User: The target is a TOBE domain-containing protein from Alteromonadales.

Target sequence: FMGNYNVLSAPQAAQLLGLEIQGKLAIRPESIYVRESGREYAPHISKPTPAIIKNHQLLGNVIRYQVQVKGCEIAVDLLNRSSERLLQPGSKLELLFNLNELQQVS

Starting minibinder: QPPIRFEDLMTREEQEQFKRLDRIWERLVENAEQGEFDEALIELYNRYEQELAERVLERRRAQ

The predicted pose of the binder on its target:
């Protein structure tokens, strides 16, 4: 993790996103979404990836979750909605990455 | 420049290996959800999958 970005190595991008890249990729925590059952997503959104909640930080109107995925640990930002419960450590979720918001870093 | 799909670099046998690894990952996630979060096993899984991915990427670079 670097500043406000998750940073993925080439093998991590291959494992997690199914992409062959040169160098490293960065993606912001707010460009990663939690899959909702029954919802369809646009073609630029990745296939879902099973993941495990490890921890969270309350950042005002945003909750930043630390999430275990295959290959690494990443940060995911969700809106802090008063009607919704905090995801507990050990909770399963499926993550979706906005592939239009990937940035090549090196 | 659009990234190349990693799946397109794999042999059929490697595709099957990664599919088996995906099923194992789903089981690890389900175990964690049931209170059996095993960080050491997850680390071993991640290392093994990374080594396999690196072999595919290295073969690509040698071509």
């Amino acid at each position: 993790f670097m500043g406000n970005y998750n940073v993925l190595s080439a093998p991590q991008a291959a494992q997690l996103l199914g992409l062959e890249i040169q160098g490293k990729l960065a993606i912001r925590p707010e460009s990663i979404y939690v899959r909702e059952s029954g919802r369809e997503y646009a073609p630029h959104i990745s296939k879902p990836t099973p993941a495990i909640i490890k921890n969270h930080q309350l950042l005002g109107n945003v909750i930043r979750y630390q999430v275990q995925v295959k290959g690494c640990e990443i940060a995911v930002d969700l809106l802090n909605r008063s009607s919704e419960r905090l995801l507990q450590p050990g909770s399963k979720l499926e993550l979706l990455f906005n592939l239009n918001e990937l940035q090549q870093v090196s | 420049q659009p990234p190349i799909r990693f799946e397109d670099l794999m042999t059929r046998e490697e595709q099957e290996q990664f599919k088996r690894l995906d099923r194992i990952w789903e089981r690890l996630v389900e175990n964690a959800e049931q209170g059996e979060f095993d960080e050491a096993l997850i680390e071993l899984y991640n290392r093994y999958e990374q080594e396999l991915a690196e072999r595919v990427l290295e073969r690509r670079r040698a071509q």

All structures and binding changes here are computational predictions, unconfirmed by measurement.

What does I4K+W25E+E54F+R60Y do to the binder?

Expert: It is predicted to diminish binding greatly, so the starting design remains the lead. No reliable pose emerges. Originally, loop residue I4 pairs backbones with target E20, while in helix 2, E54 touches target P11 and R60 forms a salt bridge with target E20. W25, in helix 1, lies against target P50, Q68, V69 and K70. Replacing that broad ring with a small, charged side chain is a plausible cause, though the mutations are not separated.

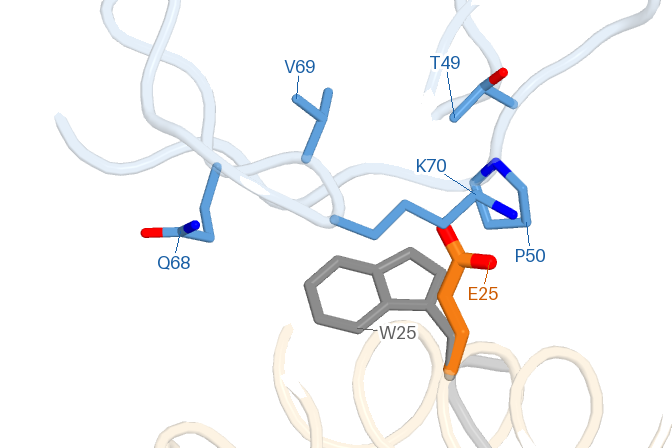
W25E overlaid on the starting pose near target P50, Q68, V69 and K70, with the old side chain gray, the new one orange and target residues blue. Only one of the repeated predictions is pictured each time, with dashes for its possible hydrogen bonds; the description keeps to bonds found in a majority of the models.

User: What about P3I+F6L+E30A+E49N?

Expert: This variant is predicted to boost binding greatly and becomes the current lead. The opening loop rearranges: I3 only grazes the target, L6 rests on target A14 and Q15, and P2 and I4 now pair backbones with target E20 and G18. In helix 2, N49 trades a salt bridge with target K70 for a hydrogen bond to target Q15. Position 30, in helix 1, has little contact either way. Better seating of the loop or the compact amide may help.

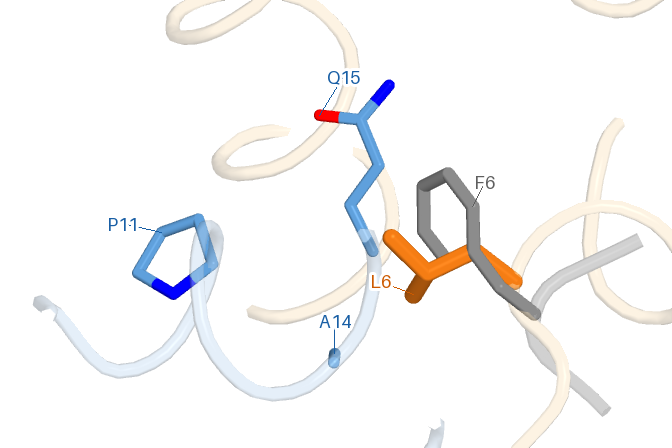
F6L near target P11, A14 and Q15, with the old binder overlaid on the new pose.

User: And F18M+I42L+Y45L+R61A?

Expert: The set is computed to be unfavorable and is dropped. In helix 2, L42 settles against target Q68, but L45 loses the tyrosine's contact with target K70, and A61 cannot make the arginine's hydrogen bond to the target I21 backbone. M18, in helix 1, gives up a faint touch on target Q15. The losses may outweigh the gain.

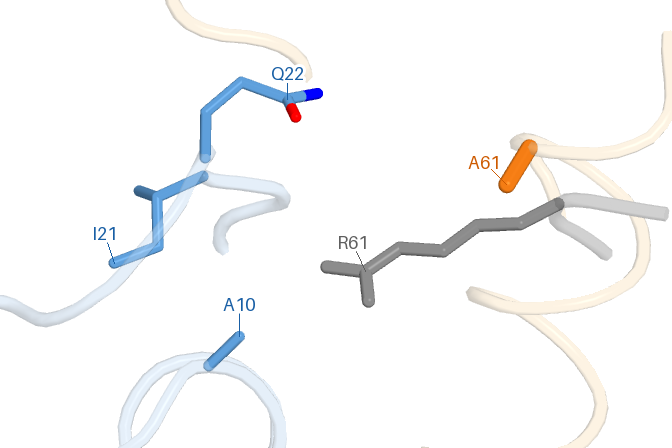
R61A beside target A10, I21 and Q22.

User: How does E26H+F37E fare?

Expert: It is predicted to strengthen binding and takes over as lead. In helix 1, H26 rests on target P50, where the glutamate had no steady contact. Between the helices, E37 replaces phenylalanine packing on target I53, K54 and P89 with a salt bridge to K54, a natural partner for an acid. The pose also shifts, bringing binder Q1 to target Q104 and binder I3 onto target L19 and I21, so the credit cannot be assigned.

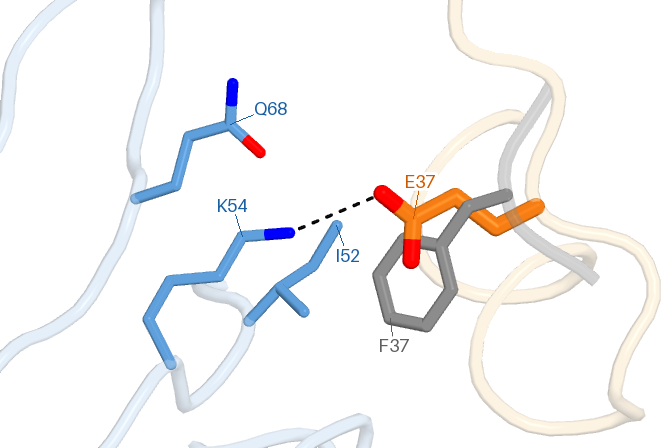
F37E near target I52, K54 and Q68, with the old binder overlaid on the new pose.

User: What happens with E36R+L57R?

Expert: The variant is predicted to bind much more weakly, and the lead stands. In helix 2, R57 exchanges leucine packing on target P11 and E20 for a salt bridge with E20. Loop position 36 has no steady contact before or after. These contacts do not explain so large a loss.

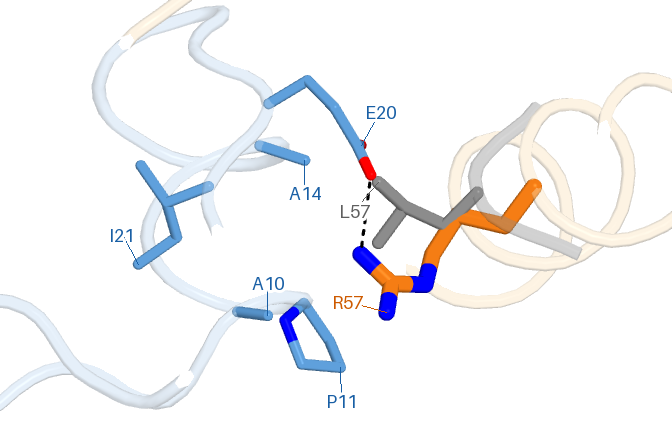
L57R among target A10, P11, A14, E20 and I21.

User: What about A32L+N49F?

Expert: This pair is computed to be strongly unfavorable and is set aside. L32, in helix 1, still touches target I52, and F49 still touches target Q15. However, binder W25 leaves target Q68, and the helix 1 backbone now hydrogen-bonds to target K92. The added bulk may push the helices out of their preferred seating.

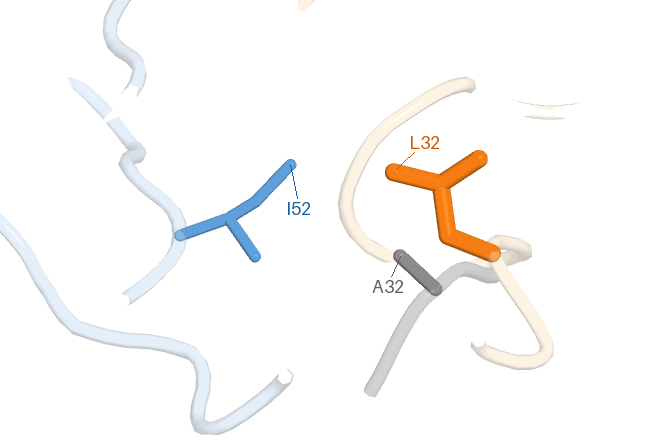
A32L beside target I52.

User: And N46D+A53T, both in helix 2?

Expert: They are predicted to boost binding, and both carry forward in the new lead. D46 keeps the asparagine's hydrogen bond to the target G71 backbone. T53 sits against target A14, which alanine only brushed, so it may fill a small gap. Binder N49 also gains a hydrogen bond to the target Q15 backbone, and binder F18 meets target G18.

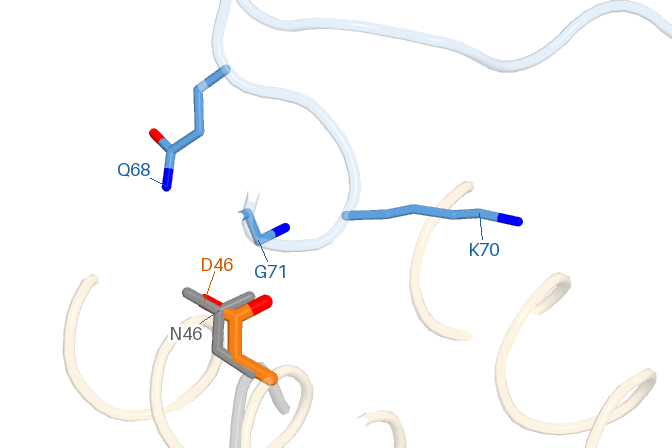
N46D near target Q68, K70 and G71.

User: What does R5P+E33A do?

Expert: Predicted binding is essentially unchanged, so the lead stays. Loop position 5 only skims target G18 and L19 with either residue. In helix 1, A33 loses the glutamate's packing and salt bridge with target K92. That bridge may be worth little, as is common when water competes for exposed charges.

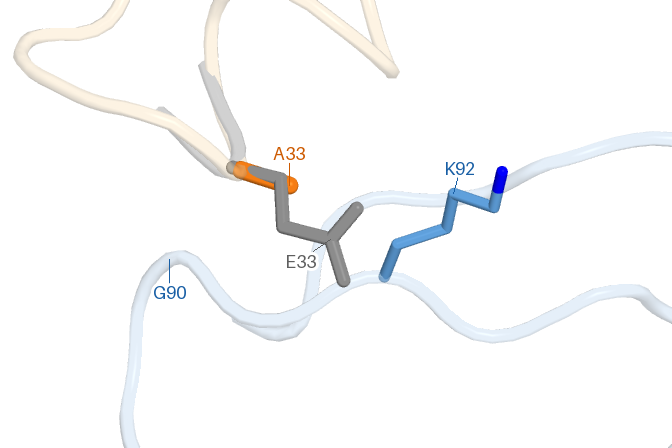
E33A near target G90 and K92.

User: How about H26N+Y45H+L57R+R60Y?

Expert: The set is computed to be about neutral and is not adopted. N26 keeps contact with target P50, while H45 only grazes target K70. R57 packs on target A10, A14 and E20 and forms a salt bridge with E20, which Y60 also leans on. Arginine at 57 is thus tolerated here, hinting that its earlier result depended on E36R or the surrounding sequence.

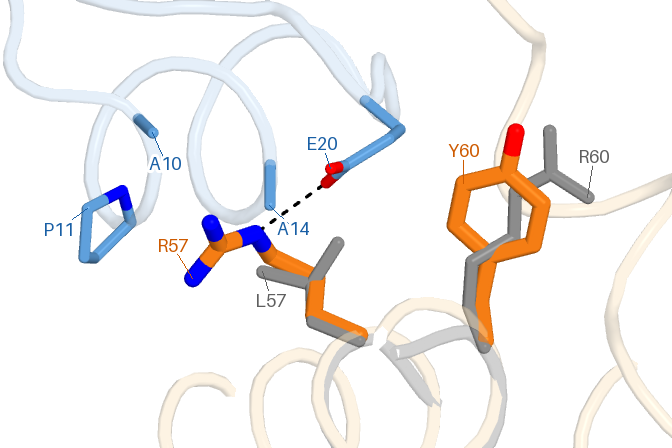
L57R and R60Y near target A10, P11, A14 and E20.

User: And L9H+E33A?

Expert: Binding is predicted to hold about level, leaving the lead in place. Loop residue H9 loses the leucine's contact with target E20, but binder I4 now packs there and binder R60 forms a salt bridge with it, perhaps compensating. Removing the bridge from binder E33 to target K92 again shows no net cost.

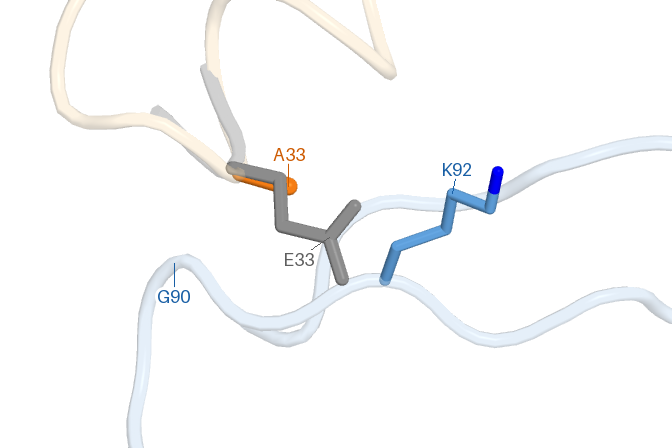
E33A beside target G90 and K92.

User: What about Y45H+Q50A?

Expert: No real change in binding is predicted, and the lead is kept. In helix 2, H45 rests on target K70 as tyrosine did, and A50 still reaches target Q15. A smaller ring seems sufficient at 45, and the glutamine's amide appears dispensable at 50.

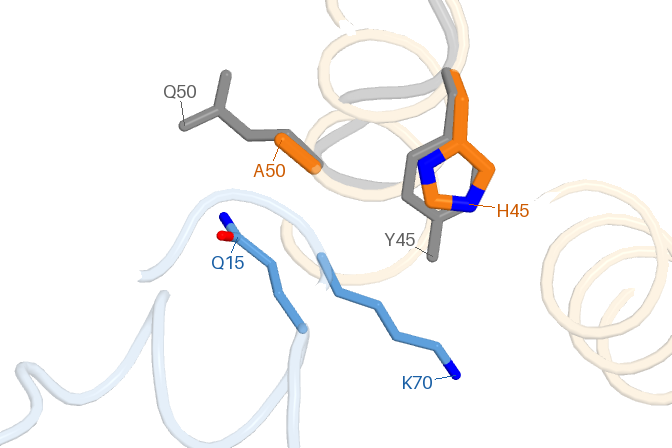
Q50A and Y45H with target Q15 and K70.

User: How does I4K+L9M+Q50E+R60W do?

Expert: It is predicted to weaken binding sharply and is discarded. K4 retains the backbone pairing with target E20, and M9 still packs there. E50 pulls back from target Q15, W60 has no steady contact, and binder N49 loses its bond to the target Q15 backbone. These modest changes do not fully explain the drop. Both variants containing I4K fare badly, but neither isolates it.

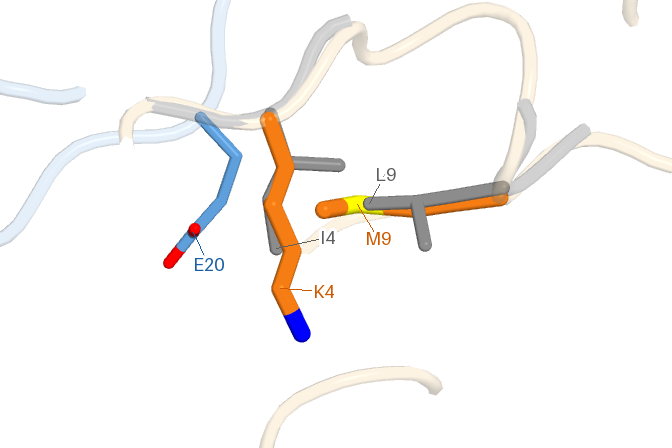
I4K and L9M beside target E20.

User: And R5W+R60N?

Expert: This variant is predicted to bind more weakly, so the lead holds. W5 gains packing on target L19 and L99, while N60 loses a faint contact with target E20. Meanwhile, binder W25, A32 and E33 lose packing on target Q68, I52 and K92, respectively. The new loop contact may come at the expense of helix 1's fit.

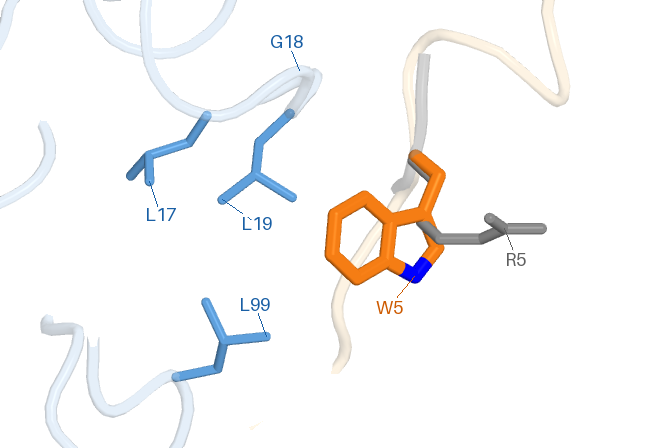
R5W near target L17, G18, L19 and L99.

User: What does Q1G+F18R do?

Expert: It is predicted to diminish binding and is not kept. At the N-terminus, G1 preserves the backbone hydrogen bond to target Q104. In helix 1, R18 replaces phenylalanine packing on target G18 with a hydrogen bond to the target A14 backbone, but brings positive charge close to target K70. Repulsion and lost nonpolar contact are plausible causes.

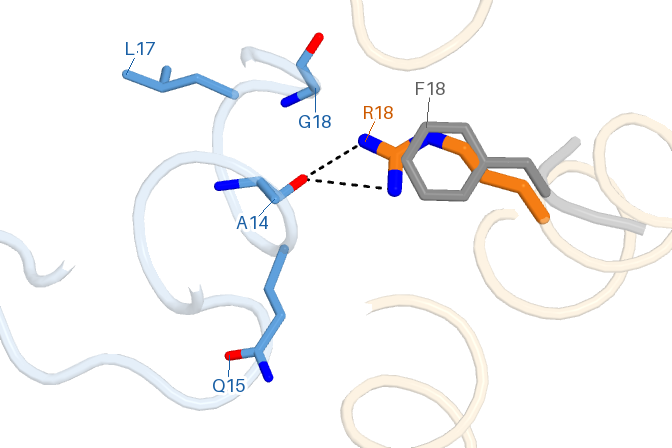
F18R near target A14, Q15, L17 and G18.

User: What about Q1N+I4T+V29A+D46E?

Expert: The computed effect is roughly neutral, and the lead is unchanged. N1 and T4 keep their backbone bonds, and T4 adds a hydrogen bond to target E20. In helix 1, A29 keeps target P50 but loses target I52 and K92, while binder W25 picks up I52. The longer E46 hydrogen-bonds to target Q68 instead of the G71 backbone. Gains and losses may cancel.

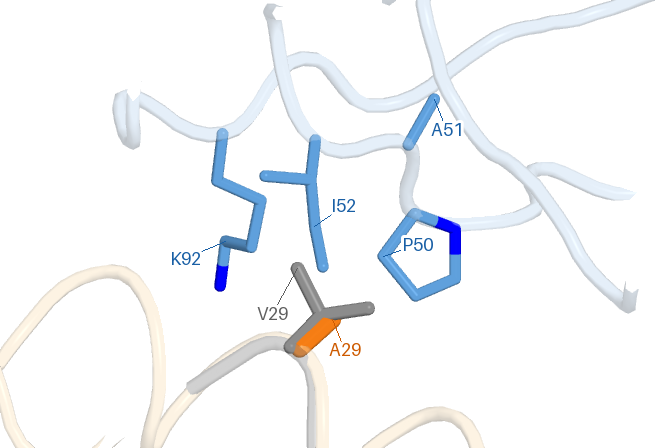
V29A near target P50, A51, I52 and K92.

User: And L6S+W25F?

Expert: The pair is computed to be highly unfavorable, with no dependable pose, and the lead stays. In the lead, L6 covers target A14 and G18, and W25 both packs broadly and hydrogen-bonds to the target P50 backbone. Serine offers little nonpolar surface, and phenylalanine is smaller than tryptophan and lacks its ring NH. Either loss could be responsible.

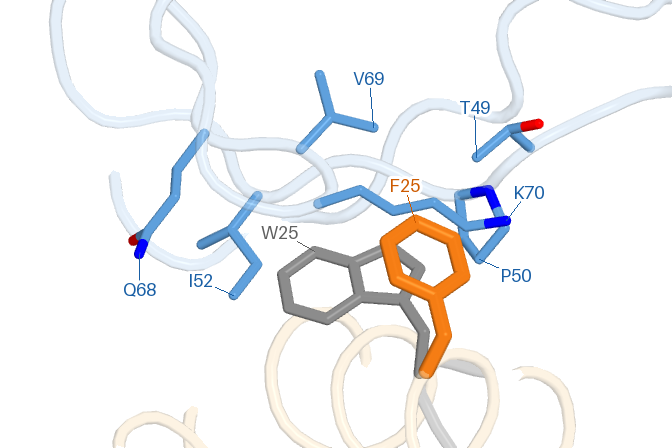
W25F overlaid on the lead's pose near target P50, Q68, V69 and K70.

User: How does V29I+N49R fare?

Expert: It is predicted to bind far more weakly and is dropped. I29 keeps target P50 but no longer packs on target I52 or K92. R49 hydrogen-bonds to target Q15 and the K70 backbone, yet binder W25 loses its bond to target P50 and its contact with target Q68. As with A32L+N49F, larger side chains may disturb the seating of helix 1.

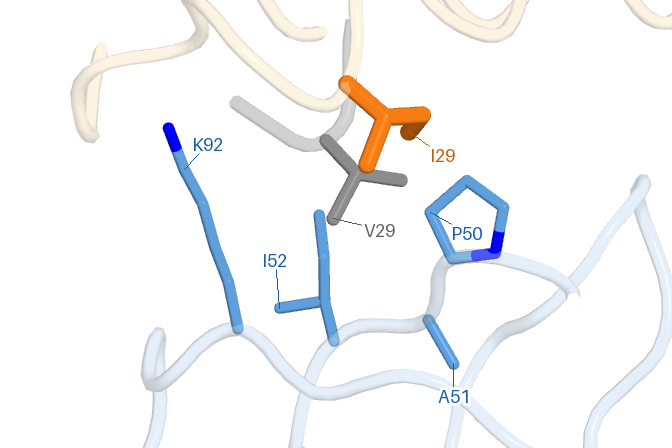
V29I beside target P50, A51, I52 and K92.

User: What about H26V+E33D+Y45D+L57Y?

Expert: These are predicted to weaken binding greatly, so none carries forward. V26 still touches target P50, and Y57 hydrogen-bonds to the target A10 backbone but leaves target A14. The short aspartates at 33 and 45 lose target K92 and K70, and binder E37 loses its bridge to target K54. Since E33A is tolerated, the lost K92 bridge alone is an unlikely explanation.

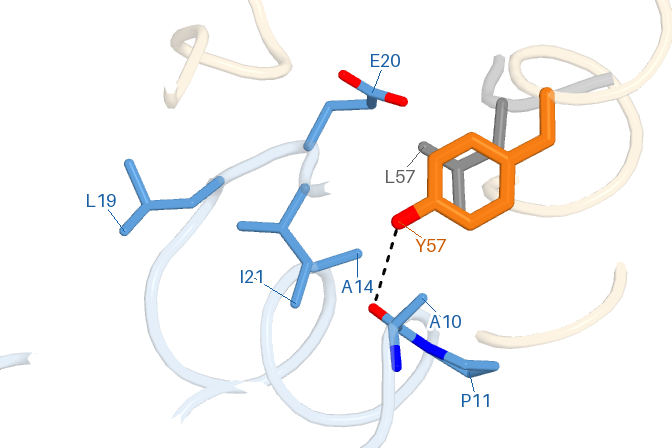
L57Y near target A10, P11, A14 and E20.

User: And Q1Y+Q50F?

Expert: Predicted binding stays about the same, and the lead is retained. Y1 keeps the backbone bond to target Q104 and adds packing on target Q22. F50 touches target P11 as well as Q15. Both positions appear to have room for a ring without benefiting from it.

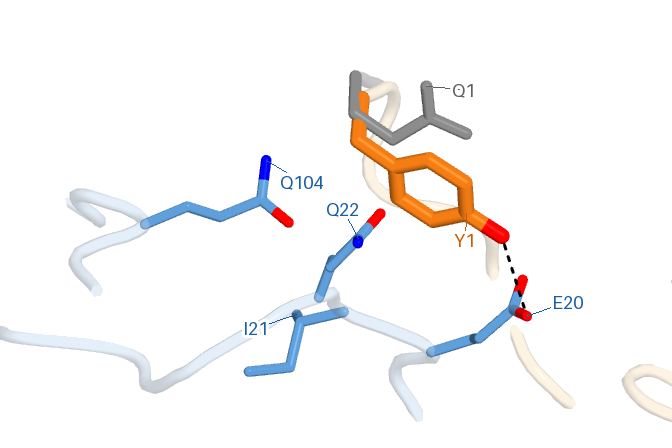
Q1Y near target E20, I21, Q22 and Q104.

User: Which design is best overall, and what does this target want?

Expert: The best carries P3I+F6L+E26H+E30A+F37E+N46D+E49N+A53T. It is predicted to bind much more tightly than the start, with a confidently modelled interface.

Final sequence: QPIIRLEDLMTREEQEQFKRLDRIWHRLVANAEQGEEDEALIELYDRYNQELTERVLERRRAQ

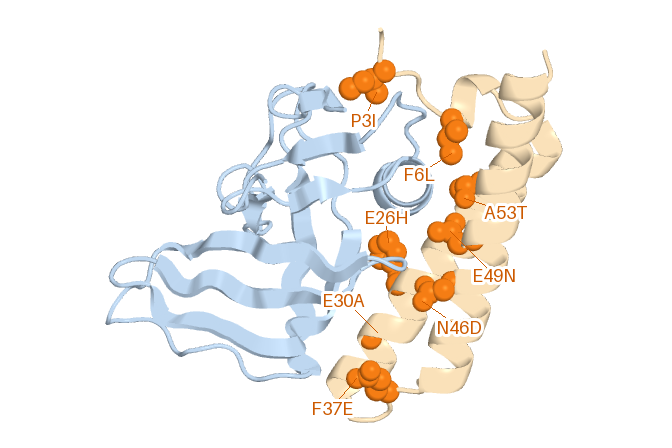
The final complex, with the target pale blue, the binder pale orange and side chains that differ from the start as orange spheres.

The predictions favor three contact regions, although mutations come in groups and individual roles are inferred. In helix 1, they favor W25 across target P50, Q68, V69 and K70, with small nonpolar residues at 29 and 32 and D22 paired with target K70. Just beyond that helix, an acid at 37 meets target K54.

In the opening loop, they favor backbone pairing with target G18 and E20, supported by nonpolar I3 and L6. Binder F18 covers target G18 from helix 1.

In helix 2, they favor a ring at 45 against target K70, an acid at 46 near target G71, and compact N49 and T53 against target Q15 and A14.

Binder positions 1, 33 and 50 look fairly permissive. The predictions argue against replacing W25, adding bulk at 29, 32 or 49, or placing positive charge at 18, and they cast doubt on lysine at 4. Extra contacts appear to offer little when they unsettle helix 1.